Side-chain replacements in a minibinder against an Imm33 domain protein

The site on this target, an immunity protein Imm33 domain-containing protein from an unclassified Frondihabitans, posed a problem of mixed chemistry. Aromatic and aliphatic side chains lay among acidic groups and exposed backbone, so a binder had to cover nonpolar surface without leaving polar groups short of partners. All structures and outcomes below were computed, not measured.

Target sequence: MTTEFIRHAGDSLASTRILDGSSPLGWAFREAPVAPEDNGWRFLSQDDNETFINTPGNIRVADFNAVAEIEPAVIAIYGFPVGTDLTFVIEPSGARKFVDNTTREEVALPYLP

Starting sequence of the 65-residue minibinder: MKYTLDVSEEELVELIKSTKKKWESSIKELAEEYGVDYDELKKEYLPILIVNIRIFYRMYERKNQ

Trial 1 changed Ser26 to Tyr in the binder's first helix, where serine rested against Pro56 in a target loop. The calculation favored the replacement, and it was carried forward. Tyrosine kept that contact and also reached the target's Gly57, probably because a broad ring could cover more of the loop than a small side chain.

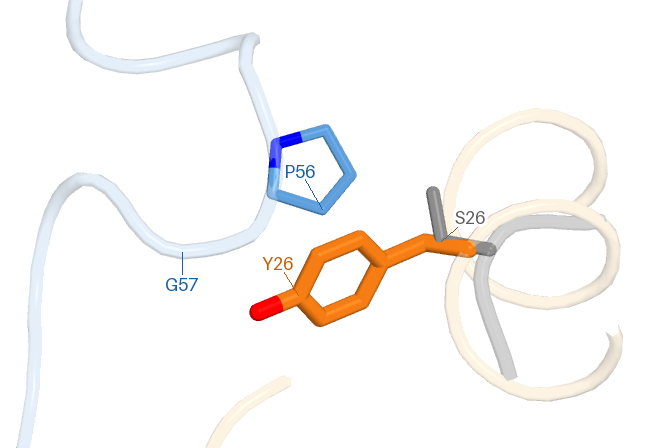
Binder Ser26 to Tyr beside target Pro56 and Gly57, with the old side chain gray, the new one orange and target residues blue. Dashes in these pictures mark polar contacts in a single prediction; the text goes by what most predictions agree on, which may be fewer bonds.

Trial 2 combined Leu5 to Arg, Phe56 to Asn and Gln65 to Lys. Leu5, in the binder's opening loop, had touched target Glu50; Phe56, in the second helix, had covered target Ile53 and Asn54; and the terminal Gln65 made only glancing contact. The set was strongly disfavored and was dropped. Arg5 formed a salt bridge with target Glu50 and Asn56 a hydrogen bond with target Asn54, which lost its bond to binder Thr19. Lys65 stayed peripheral. The new polar pairs may not have repaid the lost interactions, though no single replacement could be blamed.

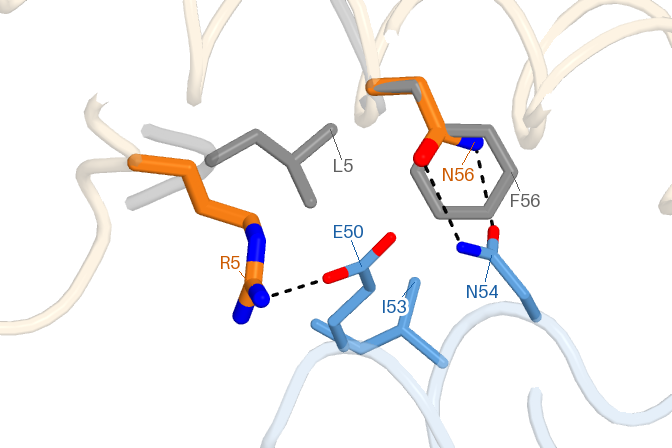
Binder Phe56 to Asn and Leu5 to Arg, with target Glu50, Ile53 and Asn54.

Trial 3 made Leu5 to Met, beside target Glu50, along with Ile50 to Lys and Ile55 to Val in the second helix. Ile50 had grazed target Val34, while Ile55 sat against target Leu44 and Ile53. The calculation disfavored this design by a wide margin. It could not be placed reliably on the target, so there were no contacts to explain the result.

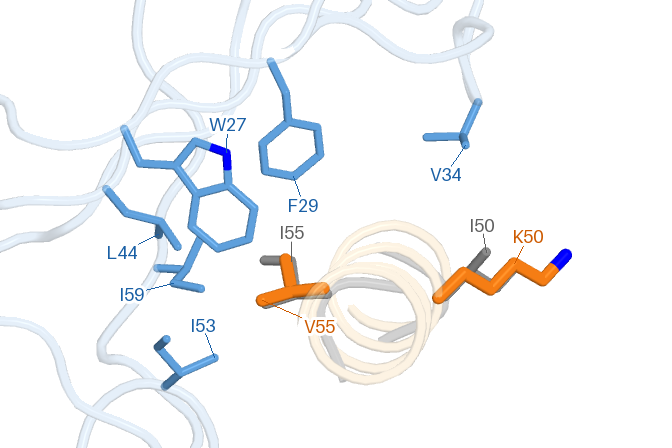
Binder Ile55 to Val and Ile50 to Lys, with target residues including Val34, Leu44 and Ile53.

Trial 4 changed Arg62 to Ile near the end of the second helix, where arginine lay against target Trp27. This was strongly disfavored. Isoleucine still touched the ring, as binder Met1 now did, so the contacts gave no clear cause. A branched, nonpolar side chain may have been a poor neighbor for the target's acidic Asp85.

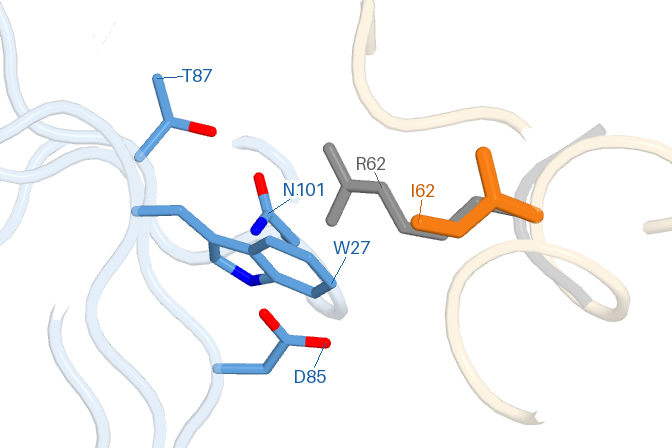
Binder Arg62 to Ile, with target Trp27, Asp85, Thr87 and Asn101.

Trial 5 brought together Tyr3 to Phe, Asn52 to Ser and Arg62 to Lys. Tyr3, in the opening loop, had covered target Gly26 and Trp27 and hydrogen-bonded to the backbone of target Ser45. From the second helix, Asn52 had bonded to the backbone of target Ile53, and Arg62 had touched target Trp27. The calculation disfavored the combination. Both backbone bonds disappeared, as did the contact between binder Ile48 and target Leu13. These losses may have outweighed the gains, which included a salt bridge from Lys62 to target Asp85.

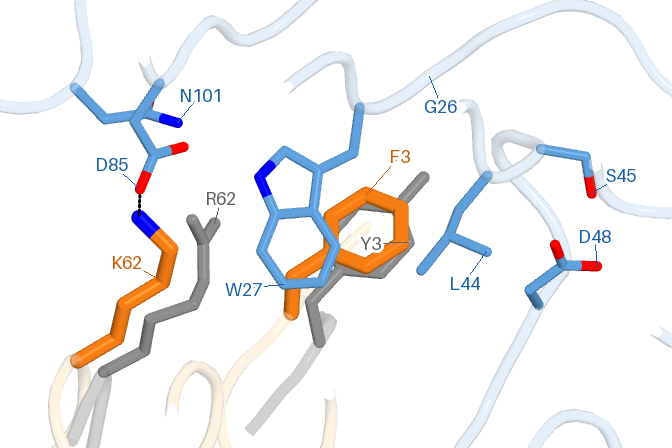
Binder Tyr3 to Phe and Arg62 to Lys, with target residues including Gly26, Trp27, Ser45 and Asp85.

Trial 6 changed Trp23 to Ser in the first helix, where the indole leaned on target Pro56. The replacement was heavily disfavored. Serine scarcely reached the proline, suggesting that this position needed a large side chain. Aromatic faces commonly make good partners for proline rings.

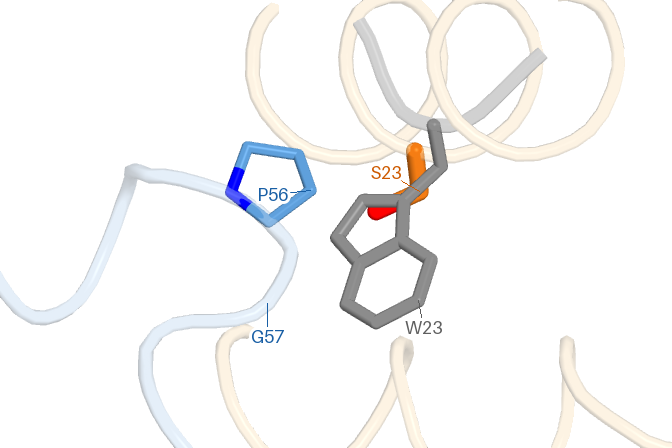
Binder Trp23 to Ser beside target Pro56 and Gly57.

Trial 7 changed Val51 to Leu in the second helix, where valine nestled among target Leu13, Val34 and Arg42. The calculation strongly disfavored it. Leucine left target Val34 and reached target Phe29 and Ile59, while binder Ile48 lost target Val61 and binder Arg54 lost its hydrogen bond to the backbone of target Ala32. The larger side chain probably crowded a snug site and displaced its neighbors.

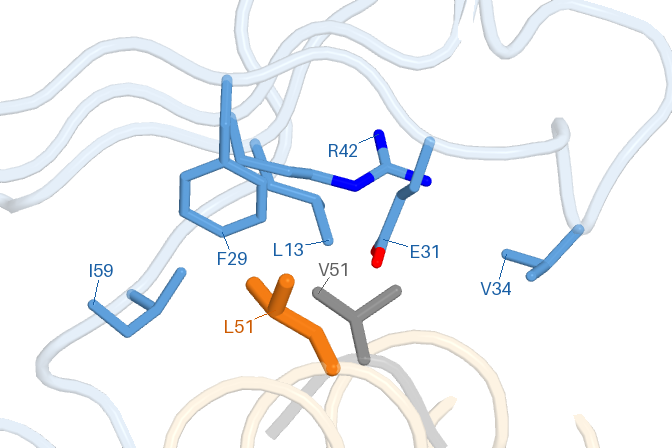
Binder Val51 to Leu, with target residues including Leu13, Phe29, Val34, Arg42 and Ile59.

Trial 8 combined Lys2 to Arg, Trp23 to Tyr and Phe56 to Leu. Lys2 had touched target Gln46 and bonded to its backbone, Trp23 had met target Pro56, and Phe56 had covered target Ile53 and Asn54. The set was favored by the calculation and became the best design so far, with Tyr26 retained. Arg2 only brushed its former partner, Tyr23 kept a ring against the proline, and Leu56 contacted just target Asn54. Binder Ile50 also settled against target Val34. The helices may have seated better, but the gain could not be assigned to one replacement.

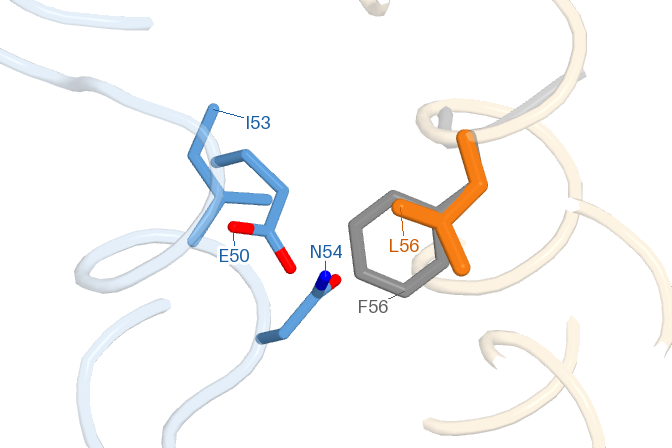
Binder Phe56 to Leu, with target Glu50, Ile53 and Asn54.

Trial 9 changed Leu5 to Val in the opening loop, next to target Glu50. The calculation had no real preference, and leucine stayed. Valine made the same contact, so the extra length of leucine seemed unnecessary.

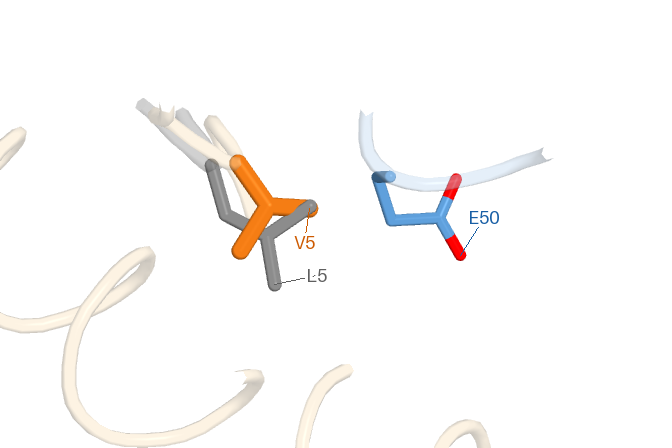
Binder Leu5 to Val beside target Glu50.

Trial 10 applied Tyr3 to Phe, Asn52 to Ser and Arg62 to Lys to the design from trial 8. Tyr3 and Asn52 had again bonded to the target backbone, with Arg62 against target Trp27. This time the set was neither favored nor disfavored, and it was not kept. Both backbone bonds were lost, and Lys62 took over the salt bridge to target Asp85 from binder Arg58. Phe3 spread onto target Ser45 and Gln46, and binder Lys22 bonded to target Asn54, which may have compensated. The cost of these replacements apparently depended on the rest of the binder.

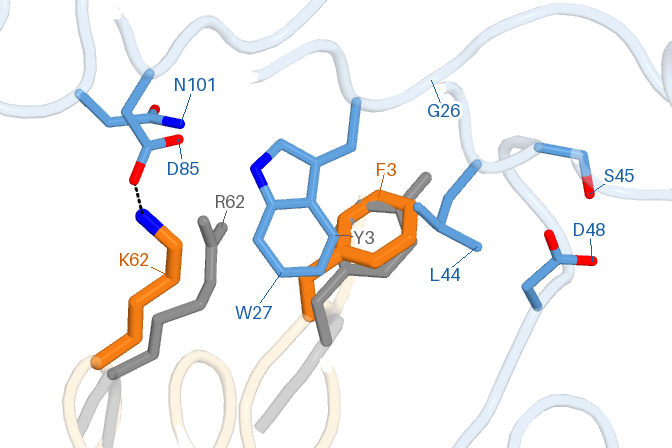
Binder Tyr3 to Phe and Arg62 to Lys, with target residues including Trp27, Ser45 and Asp85.

Trial 11 changed Arg62 to His at the contact with target Trp27. The result was about level with the best design so far, which kept arginine. Histidine stayed against the tryptophan and hydrogen-bonded to target Asp85. Set beside isoleucine and lysine, it suggested that this position suited side chains able both to lie on the ring and to donate a hydrogen bond.

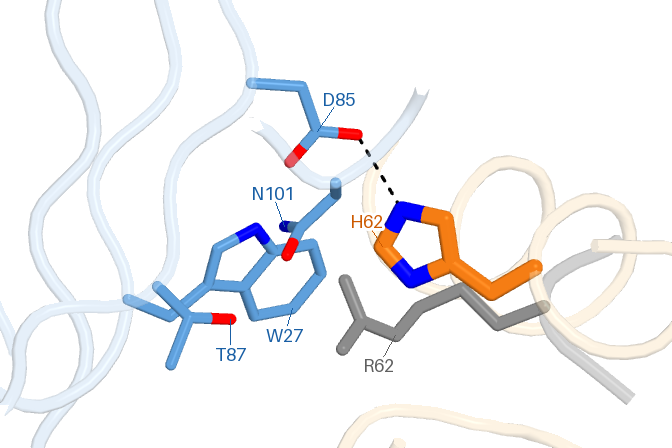
Binder Arg62 to His, with target Trp27, Asp85, Thr87 and Asn101.

Trial 12 changed Leu15 to Ile in the first helix, where leucine touched target Glu50. The calculation rated the two about equally, so leucine remained. Isoleucine only skimmed target Glu50 and Asn54, and binder Ile50 drew away from target Val34. Neither weakened contact appeared to count for much.

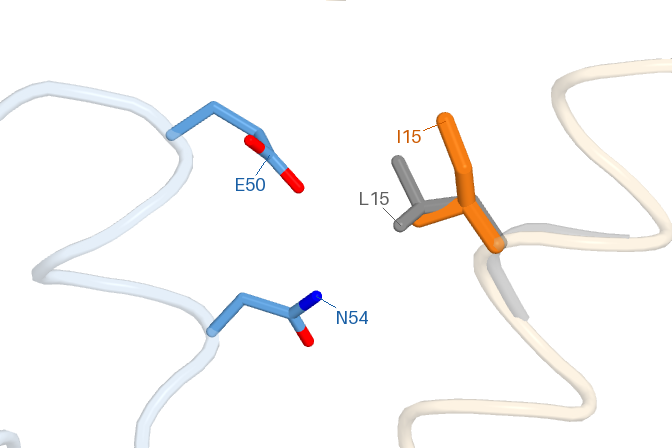
Binder Leu15 to Ile beside target Glu50 and Asn54.

Trial 13 joined Tyr3 to Phe and Asn52 to Ser with Ser18 to Asp in the first helix. Tyr3 and Asn52 had supplied bonds to the target backbone, whereas Ser18 had no lasting partner. The calculation was indifferent, and the set was left behind. The backbone bonds vanished again, but Phe3 broadened its contact, and binder Asp18 and Lys22 both hydrogen-bonded to target Asn54. Gains and losses plausibly cancelled.

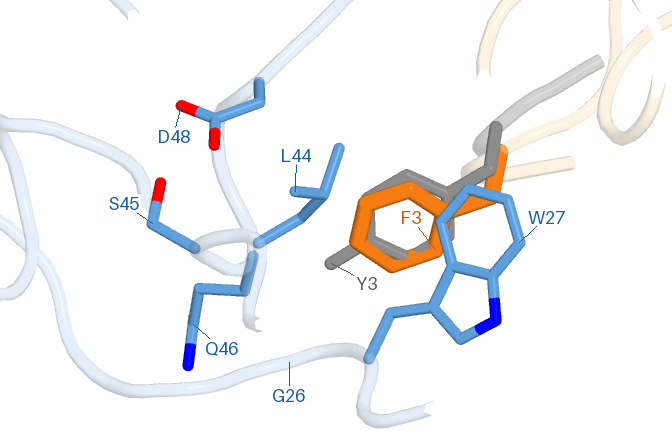
Binder Tyr3 to Phe, with target residues including Gly26, Trp27, Ser45 and Gln46.

Trial 14 changed Leu15 to Tyr, again at the contact with target Glu50. It was neither favored nor disfavored and was not adopted. The ring reached target Asn54 as well, but this position was perhaps too peripheral for added coverage to matter.

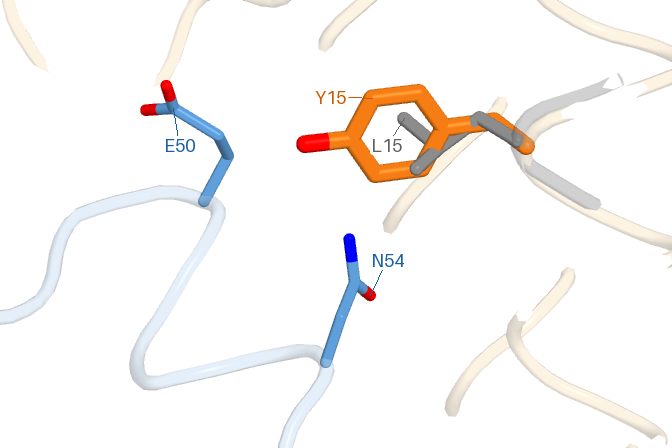
Binder Leu15 to Tyr beside target Glu50 and Asn54.

Trial 15 changed Leu56 to Gln where the second helix met target Asn54. The computed outcome hardly moved, and leucine was retained. Glutamine preserved the contact and added a hydrogen bond to the same residue, whose benefit may have been offset by the cost of taking water away from the amides.

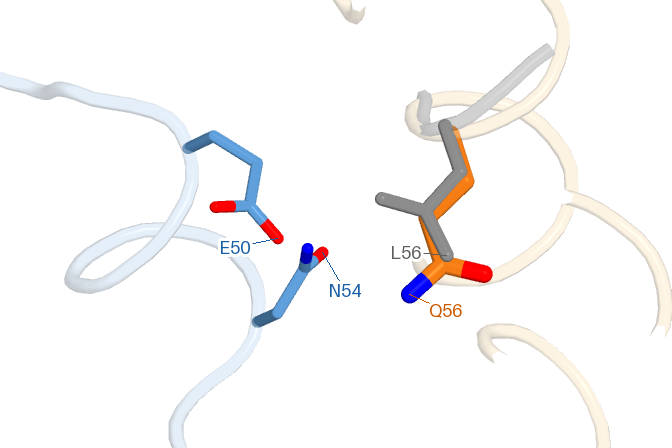
Binder Leu56 to Gln beside target Glu50 and Asn54.

Trial 16 combined Arg2 to Val, Tyr3 to Val and Arg58 to Leu. Arg2 had brushed target Gln46, and Tyr3 had engaged target Gly26, Trp27 and Ser45. Arg58, in the second helix, had lain across target Trp27 and Phe29 while forming salt bridges with target Glu31 and Asp85. The calculation strongly disfavored the set. Leu58 kept the aromatic contacts without the salt bridges, both valines left the old partners, and binder Arg54 lost its backbone bond. Lost charge pairing and a dislodged loop were both plausible causes, even though binder Arg62 picked up target Asp85.

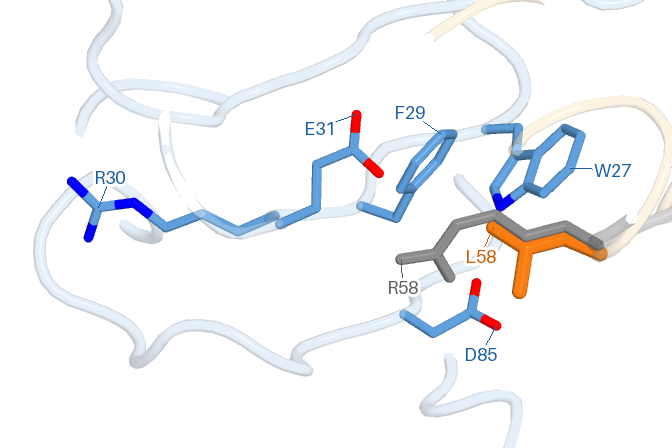
Binder Arg58 to Leu, with target Trp27, Phe29, Arg30, Glu31 and Asp85.

Trial 17 made Ser18 to Asp, Tyr60 to Trp and Lys63 to Gly, all at helical positions without persistent target contact. The design came out about even and was not carried forward. Binder Arg62 gained a salt bridge with target Asp85, but the new residues themselves stayed off the target, which probably explained the lack of effect.

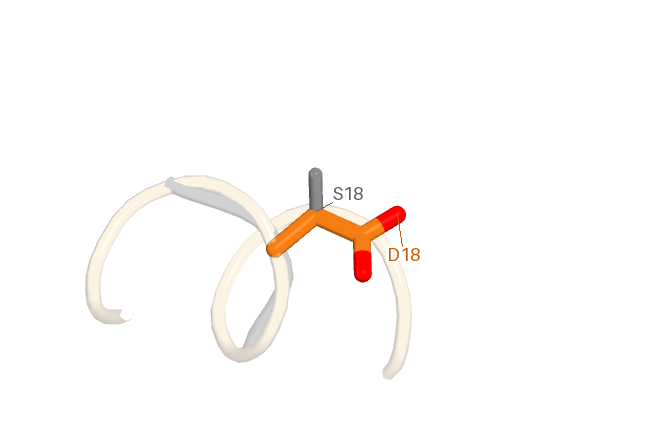
Binder Ser18 to Asp, with no target residue near enough to be drawn.

The best design overall came from trial 8 and carried Lys2 to Arg, Trp23 to Tyr, Ser26 to Tyr and Phe56 to Leu. The calculation strongly favored it over the start, and its interface was predicted with confidence.

Final sequence: MRYTLDVSEEELVELIKSTKKKYESYIKELAEEYGVDYDELKKEYLPILIVNIRILYRMYERKNQ

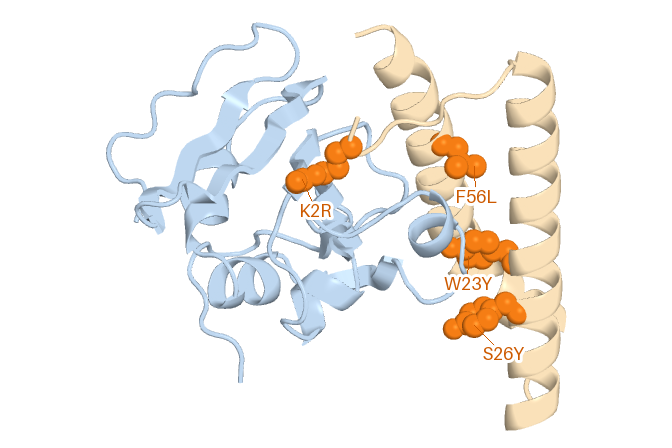
The whole final complex, with the target pale blue, the binder pale orange and side chains that differ from the start as orange spheres.

The predictions favored a binder with aromatic rings at positions 23 and 26, covering the target loop at Pro56 and Gly57. Its second helix supplied the nonpolar center, with Ile48 and a compact Val51 at target Leu13, and Ile55 and Met59 at target Ile53. Alongside, binder Arg54 and Arg58 paired with target Glu31, and Arg58 also with target Asp85, though neither arginine was tested alone. Binder position 62 suited a hydrogen-bond donor, such as arginine or histidine, against target Trp27. Position 3 appeared to need its ring more than its hydroxyl, while positions 5, 15 and 56 allowed some variety.

The clearest things to avoid in the binder, according to the predictions, were shrinking position 23 to serine, enlarging position 51 to leucine and putting isoleucine at 62. Removing the ring at 3 together with the charge at 58 was also strongly disfavored, and an extra hydrogen bond or salt bridge did not by itself ensure a better prediction.